# Designing a minibinder for nitrogen regulatory protein P-II

The target is nitrogen regulatory protein P-II from Cytophagaceae.

Target sequence: MVEISAVIRAGKFDEVRDALHAIGVEFFTFYDVKGVTFTKEQKGSYRGTTIYDASSISRRKIDIVVPEIDAAEVVDCIKKAATTGVAGDGKIFVKEVKTSVRISI

Starting binder sequence: SKAIREYRAFARHIKKRIKEAKDMDELEFVISRLSAKLAGNPELSRMVASLRARAPKMSVKELKKELRKLNKYATPVTLKEIAANQ

Structure prediction before any mutation:
Amino acid sequence: MVEISAVIRAGKFDEVRDALHAIGVEFFTFYDVKGVTFTKEQKGSYRGTTIYDASSISRRKIDIVVPEIDAAEVVDCIKKAATTGVAGDGKIFVKEVKTSVRISI
Amino acid sequence: SKAIREYRAFARHIKKRIKEAKDMDELEFVISRLSAKLAGNPELSRMVASLRARAPKMSVKELKKELRKLNKYATPVTLKEIAANQ
């Protein structure tokens, strides 16, 4: 099993959720996050209040555990659903899961 | 047609995942893949739901056997349905 973690624009969550469900992803978790990145707005060219806050765009993180052999398809699904083509679309991480255990049946 | 080729590729993919699955969690994902793919056919959807309900009481070996049977049965049924809609 692998864990797929995706940091996406919050406004893309519903589209990503629906796309994942359509390919059979029935369980995942999510939460709101703030990210820090260097952007071109940090060049200090404008005294506006927003150019120092690289996290001004609302972001959401999704964590999904799937079989390793399905990971590429799930990653592609998220990427296609989350993309706007503009910088700041987010990033997807794939992490190995050593062990998973059900809390109950 | 494109839809026929895509379903055949899906069915081969499922066959491979059933063979390579190591535990119940991987096989439960195969069930969820089939559930999503076959949702448009009431008979096939009921078969997936019935197997899903029985799966917790099965071994990995037993569930693989049932999933292979389901995939083998569903393939020609789905291909006929696709062909009829063209």

Every structure here is computed, and every statement about binding is inferred from those models without any measurement.

## Design 1

Problem: The starting binder takes glutamine in place of Met24, alanine in place of Ser35 and lysine in place of Gly40. What happens to predicted binding?

Solution: It is essentially unchanged. Positions 24 and 40 make no lasting contact before or after, and position 35, in helix 2, only grazes the target's Glu26. The binder's own Glu26 gains contact with the target's Met1, to no evident benefit. The starting binder remains the working design.

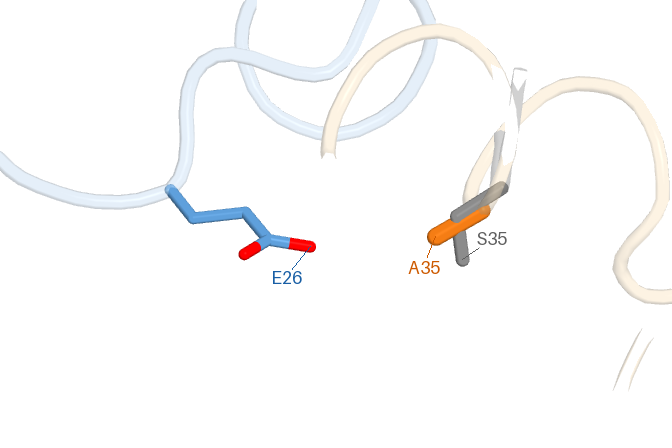
Alanine in place of Ser35 near the target's Glu26, with the old side chain gray, the new one orange and the target blue. In every panel, a dashed line is a polar contact in that particular model; the text counts only contacts that most of the models share.

## Design 2

Problem: What follows from asparagine in place of the binder's Arg17, methionine in place of Glu28 and glutamate in place of Arg52?

Solution: Predicted binding is stronger. In helix 1, Asn17 keeps contact with the target's Ile69 and trades arginine's salt bridge to Asp70 for a hydrogen bond. The binder's His13 now meets both residues and Lys16 reaches Ile69, so a shorter side chain may let this helix settle closer. That seems to outweigh losing the salt bridges from position 28 to the target's Arg102 and from position 52 to its Glu26. All three swaps enter the working design.

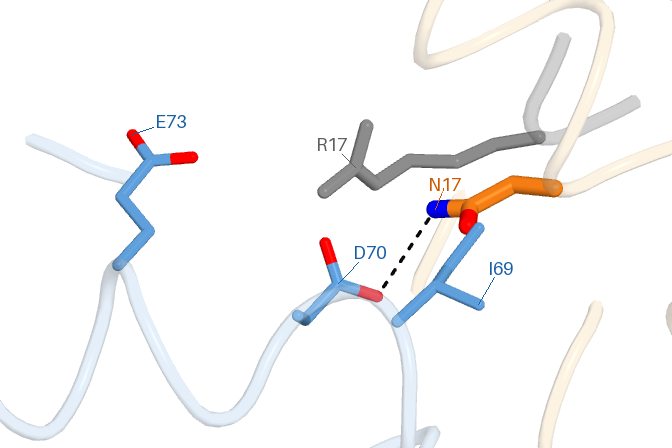
Asparagine in place of Arg17, with the target's Ile69, Asp70 and Glu73.

## Design 3

Problem: How does the binder fare with lysine in place of Arg33, in helix 2?

Solution: Predicted binding is much weaker, and the binder can no longer be placed reliably. Arg33 hydrogen-bonds to the backbone of the target's Ile23 and forms salt bridges with Asp70 and Glu73. Lysine keeps the charge, but probably cannot span these partners as arginine's broad guanidinium group does. Arg33 stays.

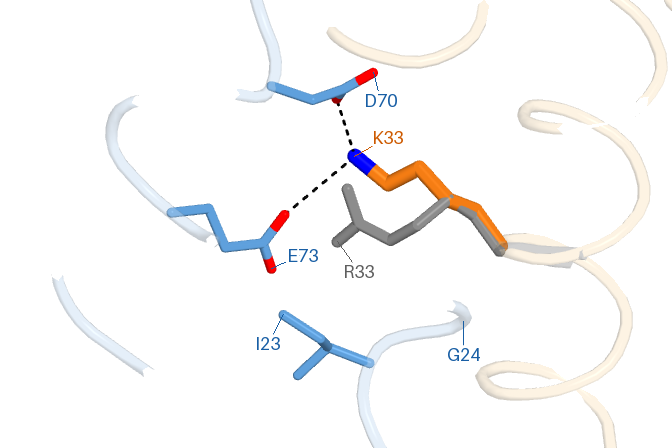
Lysine in place of Arg33, with the target's Ile23, Gly24, Asp70 and Glu73.

## Design 4

Problem: What does threonine in place of the binder's Asn17 do?

Solution: It makes predicted binding weaker. Threonine still rests against the target's Ile69 but lacks asparagine's hydrogen bond to Asp70. That does not establish a need for the bond, since threonine's branched shape may simply suit this helical site poorly. The working design keeps Asn17.

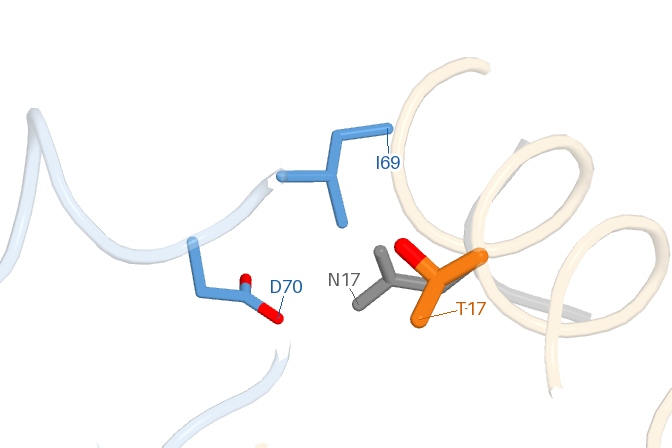
Threonine in place of Asn17, with the target's Ile69 and Asp70.

## Design 5

Problem: Suppose the binder has glutamate in place of Ile4, glycine in place of Ser32 and lysine in place of Arg33. What results?

Solution: Far weaker binding is predicted, with no trustworthy model of the complex. Ile4 lies outside the interface, while Ser32 touches the target's Glu26, and glycine could loosen helix 2 there. Lys33 alone is enough for such a loss in design 3, so the other swaps cannot be judged. None is kept.

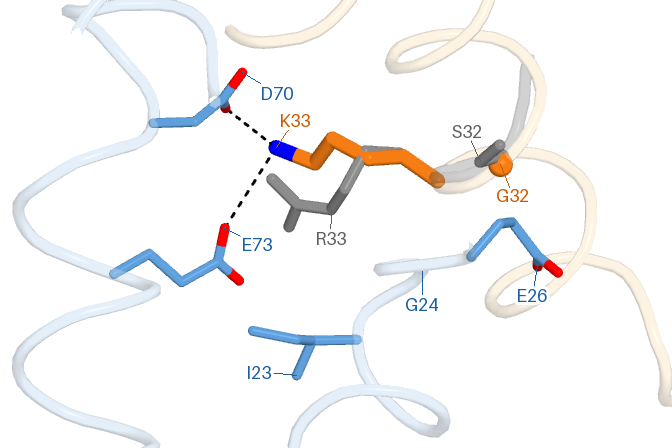
Lysine in place of Arg33 and glycine in place of Ser32, with the target's Ile23, Gly24, Glu26, Asp70 and Glu73.

## Design 6

Problem: How does the binder respond to phenylalanine in place of His13, tyrosine in place of Phe29 and methionine in place of Arg33?

Solution: Predicted binding is much weaker, and the binder's position becomes uncertain. All three original residues contact the target's Asp70, and Phe29 also lies against Val25, Val66 and Pro67. Phenylalanine cannot make His13's hydrogen bond, nor methionine Arg33's salt bridges, though the blame cannot be divided. The working design stands.

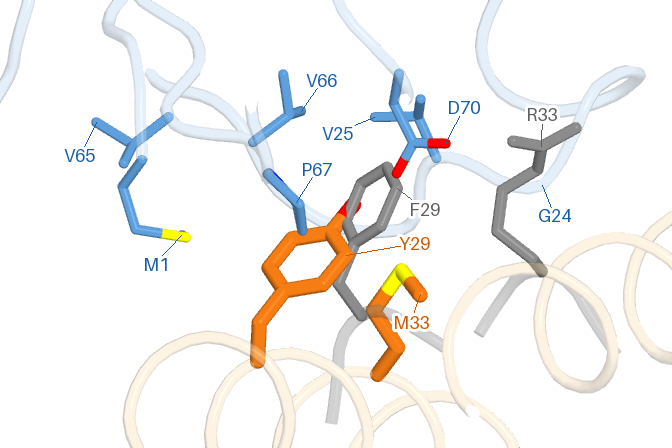
Tyrosine in place of Phe29 and methionine in place of Arg33, with target residues including Val25, Val66, Pro67 and Asp70.

## Design 7

Problem: What is the effect of arginine in place of Glu52, in the binder's helix 3?

Solution: Predicted binding becomes stronger. Glu52 holds a negative charge near the target's Glu26, and arginine turns that likely repulsion into a salt bridge. This suggests that design 2 gains despite its swap here. Arg52 joins the working design.

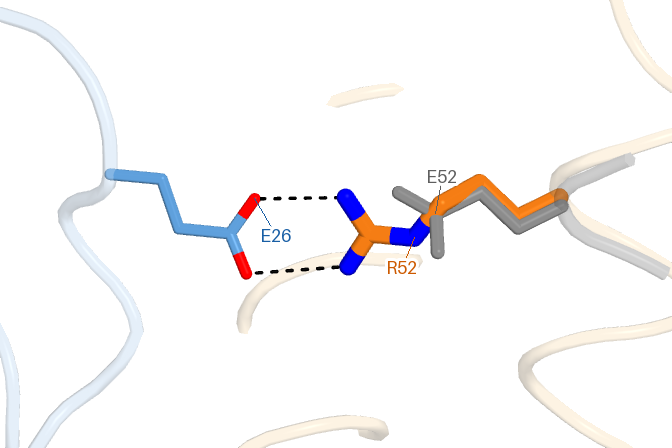
Arginine in place of Glu52, with the target's Glu26.

## Design 8

Problem: The binder receives alanine in place of Asn17, glutamine in place of Met24 and glutamate in place of Met28. Where does that leave it?

Solution: Its predicted binding is much stronger. Met28 only brushes the target's Arg102, whereas Glu28 restores the salt bridge. Gln24 comes just within reach of the same arginine. Ala17 keeps contact with the target's Ile69 without bonding to Asp70, so that bond appears dispensable, and a small, helix-favoring residue may fit well. No single swap can take the credit, and all three are carried forward.

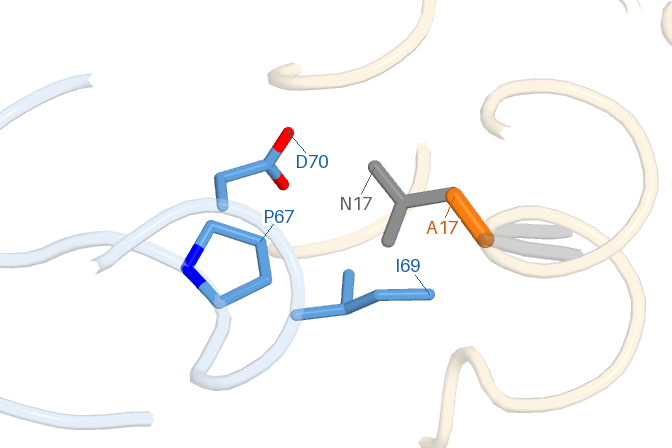
Alanine in place of Asn17, with the target's Pro67, Ile69 and Asp70.

## Design 9

Problem: What comes of tyrosine in place of the binder's Asp23, serine in place of Asp25 and lysine in place of Glu28?

Solution: Weaker binding is predicted. Asp25 and Glu28, in helix 2, both pair with the target's Arg102. Ser25 merely skims the target's Met1, and Lys28 sets a positive charge beside the arginine, so the lost charge pairing is the likely cause. Loop position 23 stays clear of the target. The swaps are dropped.

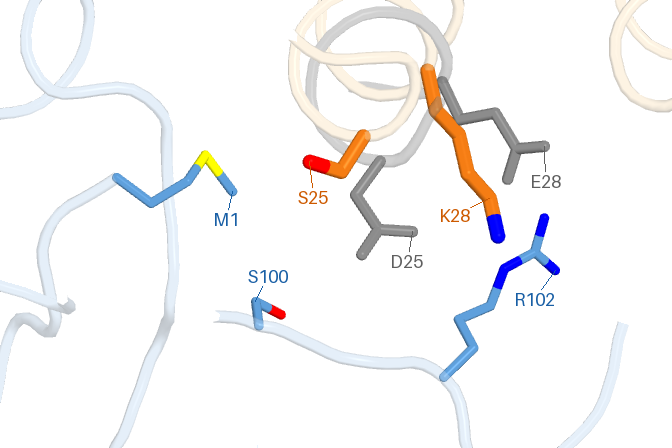
Serine in place of Asp25 and lysine in place of Glu28, with the target's Met1, Ser100 and Arg102.

## Design 10

Problem: How does helix 2 take alanine in place of Asp25, leucine in place of Phe29 and isoleucine in place of Ser35?

Solution: Predicted binding comes out far weaker. Ala25 gives up the salt bridge to the target's Arg102, Ile35 loses a faint contact with its Glu26, and the binder's Ala17 leaves Ile69. Leu29 reaches the same residues as phenylalanine, but may cover the largely nonpolar patch less well than a flat ring. The working design is unchanged.

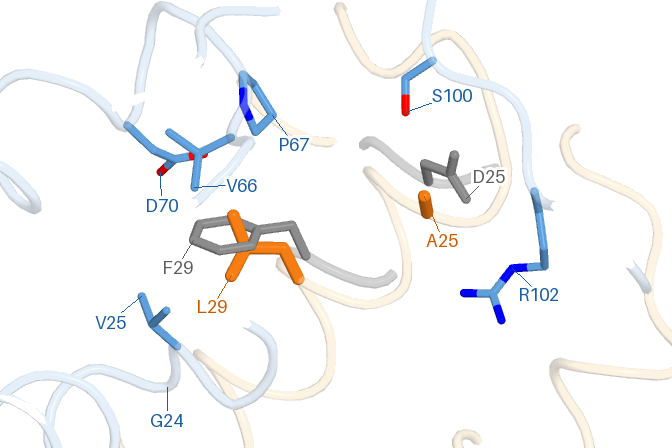
Leucine in place of Phe29 and alanine in place of Asp25, with target residues including Val25, Val66, Pro67 and Arg102.

## Design 11

Problem: What if the binder carries serine in place of Lys16, aspartate in place of Glu20 and tyrosine in place of Phe29?

Solution: Predicted binding is again much weaker. Ser16 hardly reaches the target's Ile69, which lysine lies against, and Ala17 loses that contact too. Position 20 stays marginal. Tyr29 keeps phenylalanine's partners, though its hydroxyl may be awkward among nonpolar side chains. Either helix could be responsible, and no swap is retained.

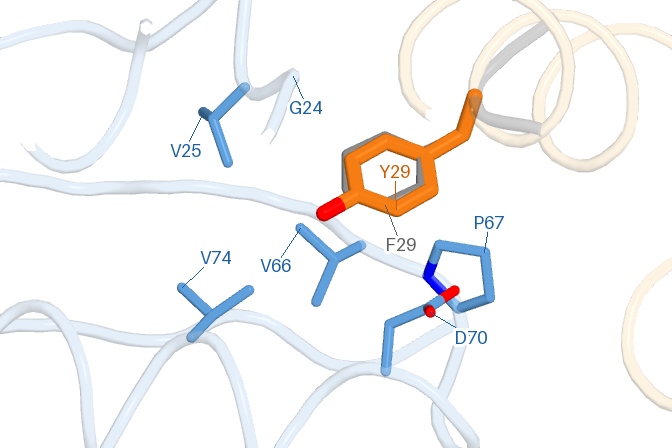
Tyrosine in place of Phe29, with target residues including Val25, Val66, Pro67 and Asp70.

## Design 12

Problem: Helix 2 gets tyrosine in place of Phe29, methionine in place of Ser32 and valine in place of Arg33. What is the outcome?

Solution: Binding is predicted to be far weaker, and no dependable arrangement emerges. Methionine's side chain cannot replace Ser32's hydrogen bond to the backbone of the target's Gly24, and valine offers nothing to Asp70 and Glu73. Losing Arg33 could suffice, as design 3 suggests. The working design stays.

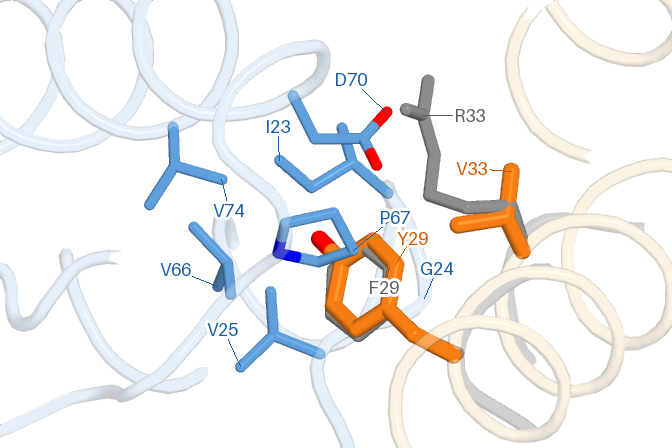
Tyrosine in place of Phe29 and valine in place of Arg33, with target residues including Ile23, Val66, Pro67 and Asp70.

## Design 13

Problem: How does the binder do with glutamine in place of Asp25, tyrosine in place of Ala36 and valine in place of Arg52?

Solution: Much weaker predicted binding follows, without a reliable docked structure. The swaps remove the charges that pair with the target's Arg102 and Glu26, and put a large ring where Ala36, in helix 2, nestles against its Ile23. Any of these could contribute, and all are discarded.

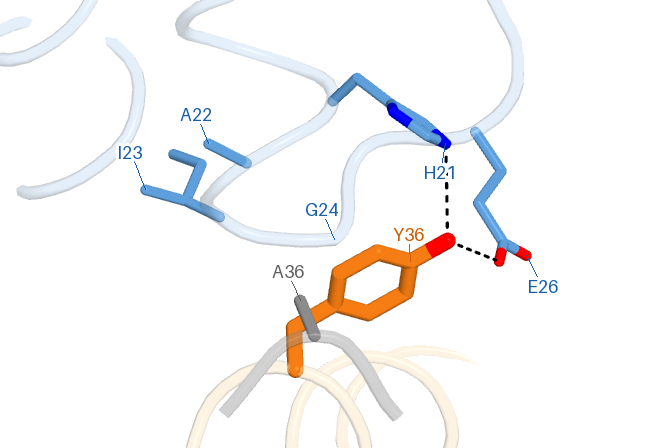
Tyrosine in place of Ala36, with the target's His21, Ala22, Ile23, Gly24 and Glu26.

## Design 14

Problem: What results from serine in place of the binder's Ala17, valine in place of Ser32 and leucine in place of Arg52?

Solution: Predicted binding is far weaker. Val32 touches the target's Gly24 but loses serine's hydrogen bond, and Leu52 abandons the salt bridge to the target's Glu26. Ser17 only grazes Ile69 and Asp70, while the binder's His13 loses its close fit against Asp70. Several losses probably add up, and the working design remains.

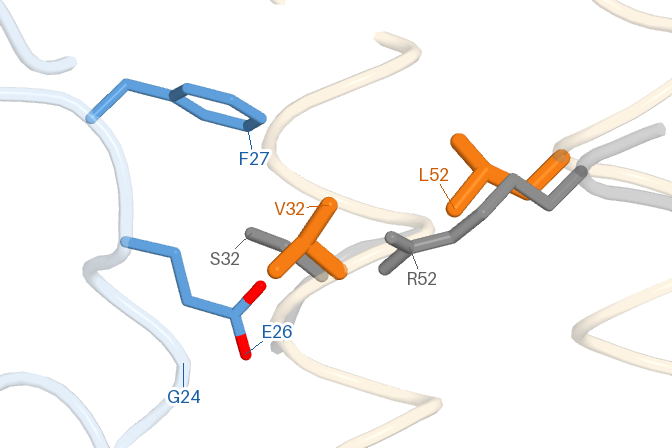
Valine in place of Ser32 and leucine in place of Arg52, with the target's Gly24, Glu26 and Phe27.

## Design 15

Problem: What does tyrosine in place of the binder's Ala36 do alone?

Solution: It leaves predicted binding much weaker. Tyrosine hydrogen-bonds to the target's His21 and touches Ala22, Gly24 and Glu26, but gives up alanine's contact with Ile23. The binder's Ser32 also gains a hydrogen bond to the target's Glu26. The added contacts do not explain the loss; the ring may prevent helix 2 from seating closely. Ala36 stays.

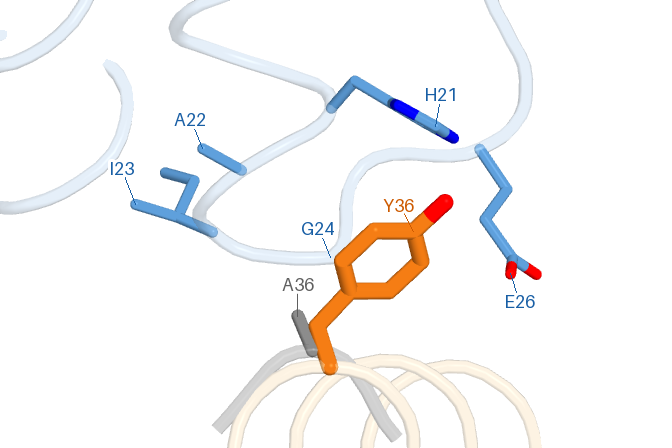
Tyrosine in place of Ala36, with the target's His21, Ala22, Ile23, Gly24 and Glu26.

## Design 16

Problem: What about phenylalanine in place of the binder's Glu20, serine in place of Asp23 and tyrosine in place of Ala36?

Solution: Here too, predicted binding is far weaker. Neither Phe20 nor Ser23 engages the target. Tyr36 hydrogen-bonds to the target's His21 and Glu26 but again leaves Ile23, and the binder's Ala17 slips off Ile69. Given design 15, the tyrosine probably accounts for much of the loss. Nothing is carried forward.

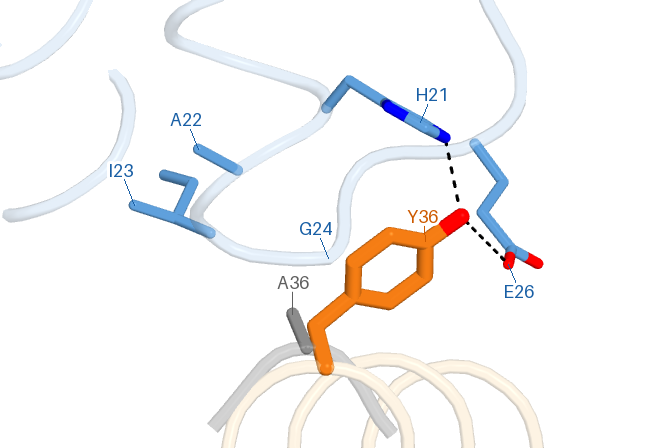
Tyrosine in place of Ala36, shown with the target's His21, Ala22, Ile23, Gly24 and Glu26.

## Design 17

Problem: How does the binder fare with leucine in place of each of Ala17, Glu26 and Glu28?

Solution: Its predicted binding is much weaker. Leu17 meets the target's Pro67 instead of Ile69, Leu26 keeps Pro67 but loses Met1, and Leu28 cannot pair with Arg102. The binder's Lys16, Phe29 and Ser32 also lose their links to Ile69, Val25 and the Gly24 backbone, respectively. Despite some new contacts nearby, the interface seems to shift unfavorably. The swaps are not kept.

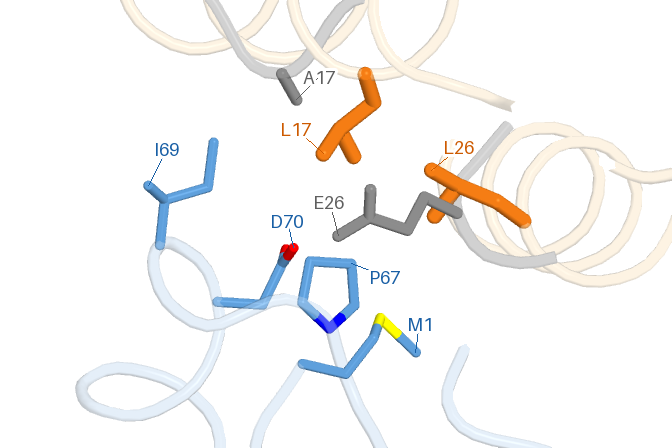
Leucine in place of both Glu26 and Ala17, with the target's Met1, Pro67, Ile69 and Asp70.

## What this target favors

Design 8 is the best overall, with a confidently modelled interface and much stronger predicted binding than the start. Because positions 28 and 52 return to their original residues, it differs only by alanine in place of Arg17 and glutamine in place of Met24.

Final binder sequence: SKAIREYRAFARHIKKAIKEAKDQDELEFVISRLSAKLAGNPELSRMVASLRARAPKMSVKELKKELRKLNKYATPVTLKEIAANQ

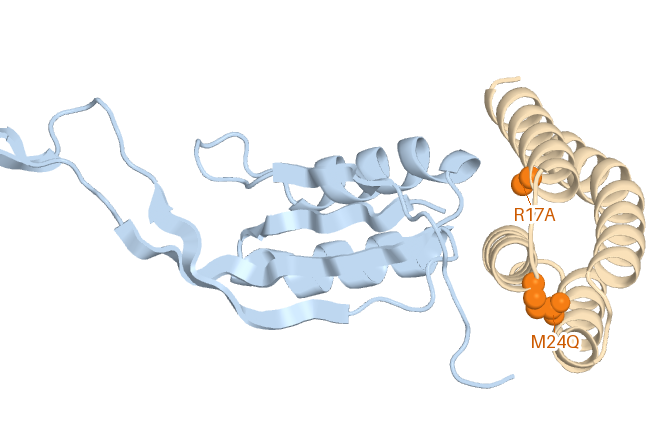
The final complex, with the target pale blue, the binder pale orange and the side chains that differ from the start as orange spheres.

The predictions favor an interface centered on the binder's helix 2. Arg33 ties together the target's Ile23 backbone, Asp70 and Glu73, while Phe29 covers Val25, Val66 and Pro67. Small residues suit the spots beside them: Ser32 for its hydrogen bond to the target's Gly24, and Ala36 against Ile23.

Around this center, the models favor complementary charges, with the binder's Asp25 and Glu28 facing Arg102 and its Arg52 facing the target's Glu26. In helix 1, they favor a compact Ala17 that joins His13 and Lys16 against the target's Ile69, with His13 also bonding to Asp70.

The clearest things to avoid, because each alone weakens predicted binding, are lysine at position 33, tyrosine at 36, glutamate at 52 and threonine at 17. Replacing Phe29 or Ser32, or removing the acids near the target's Arg102, also looks unfavorable, though that evidence comes only from combined swaps.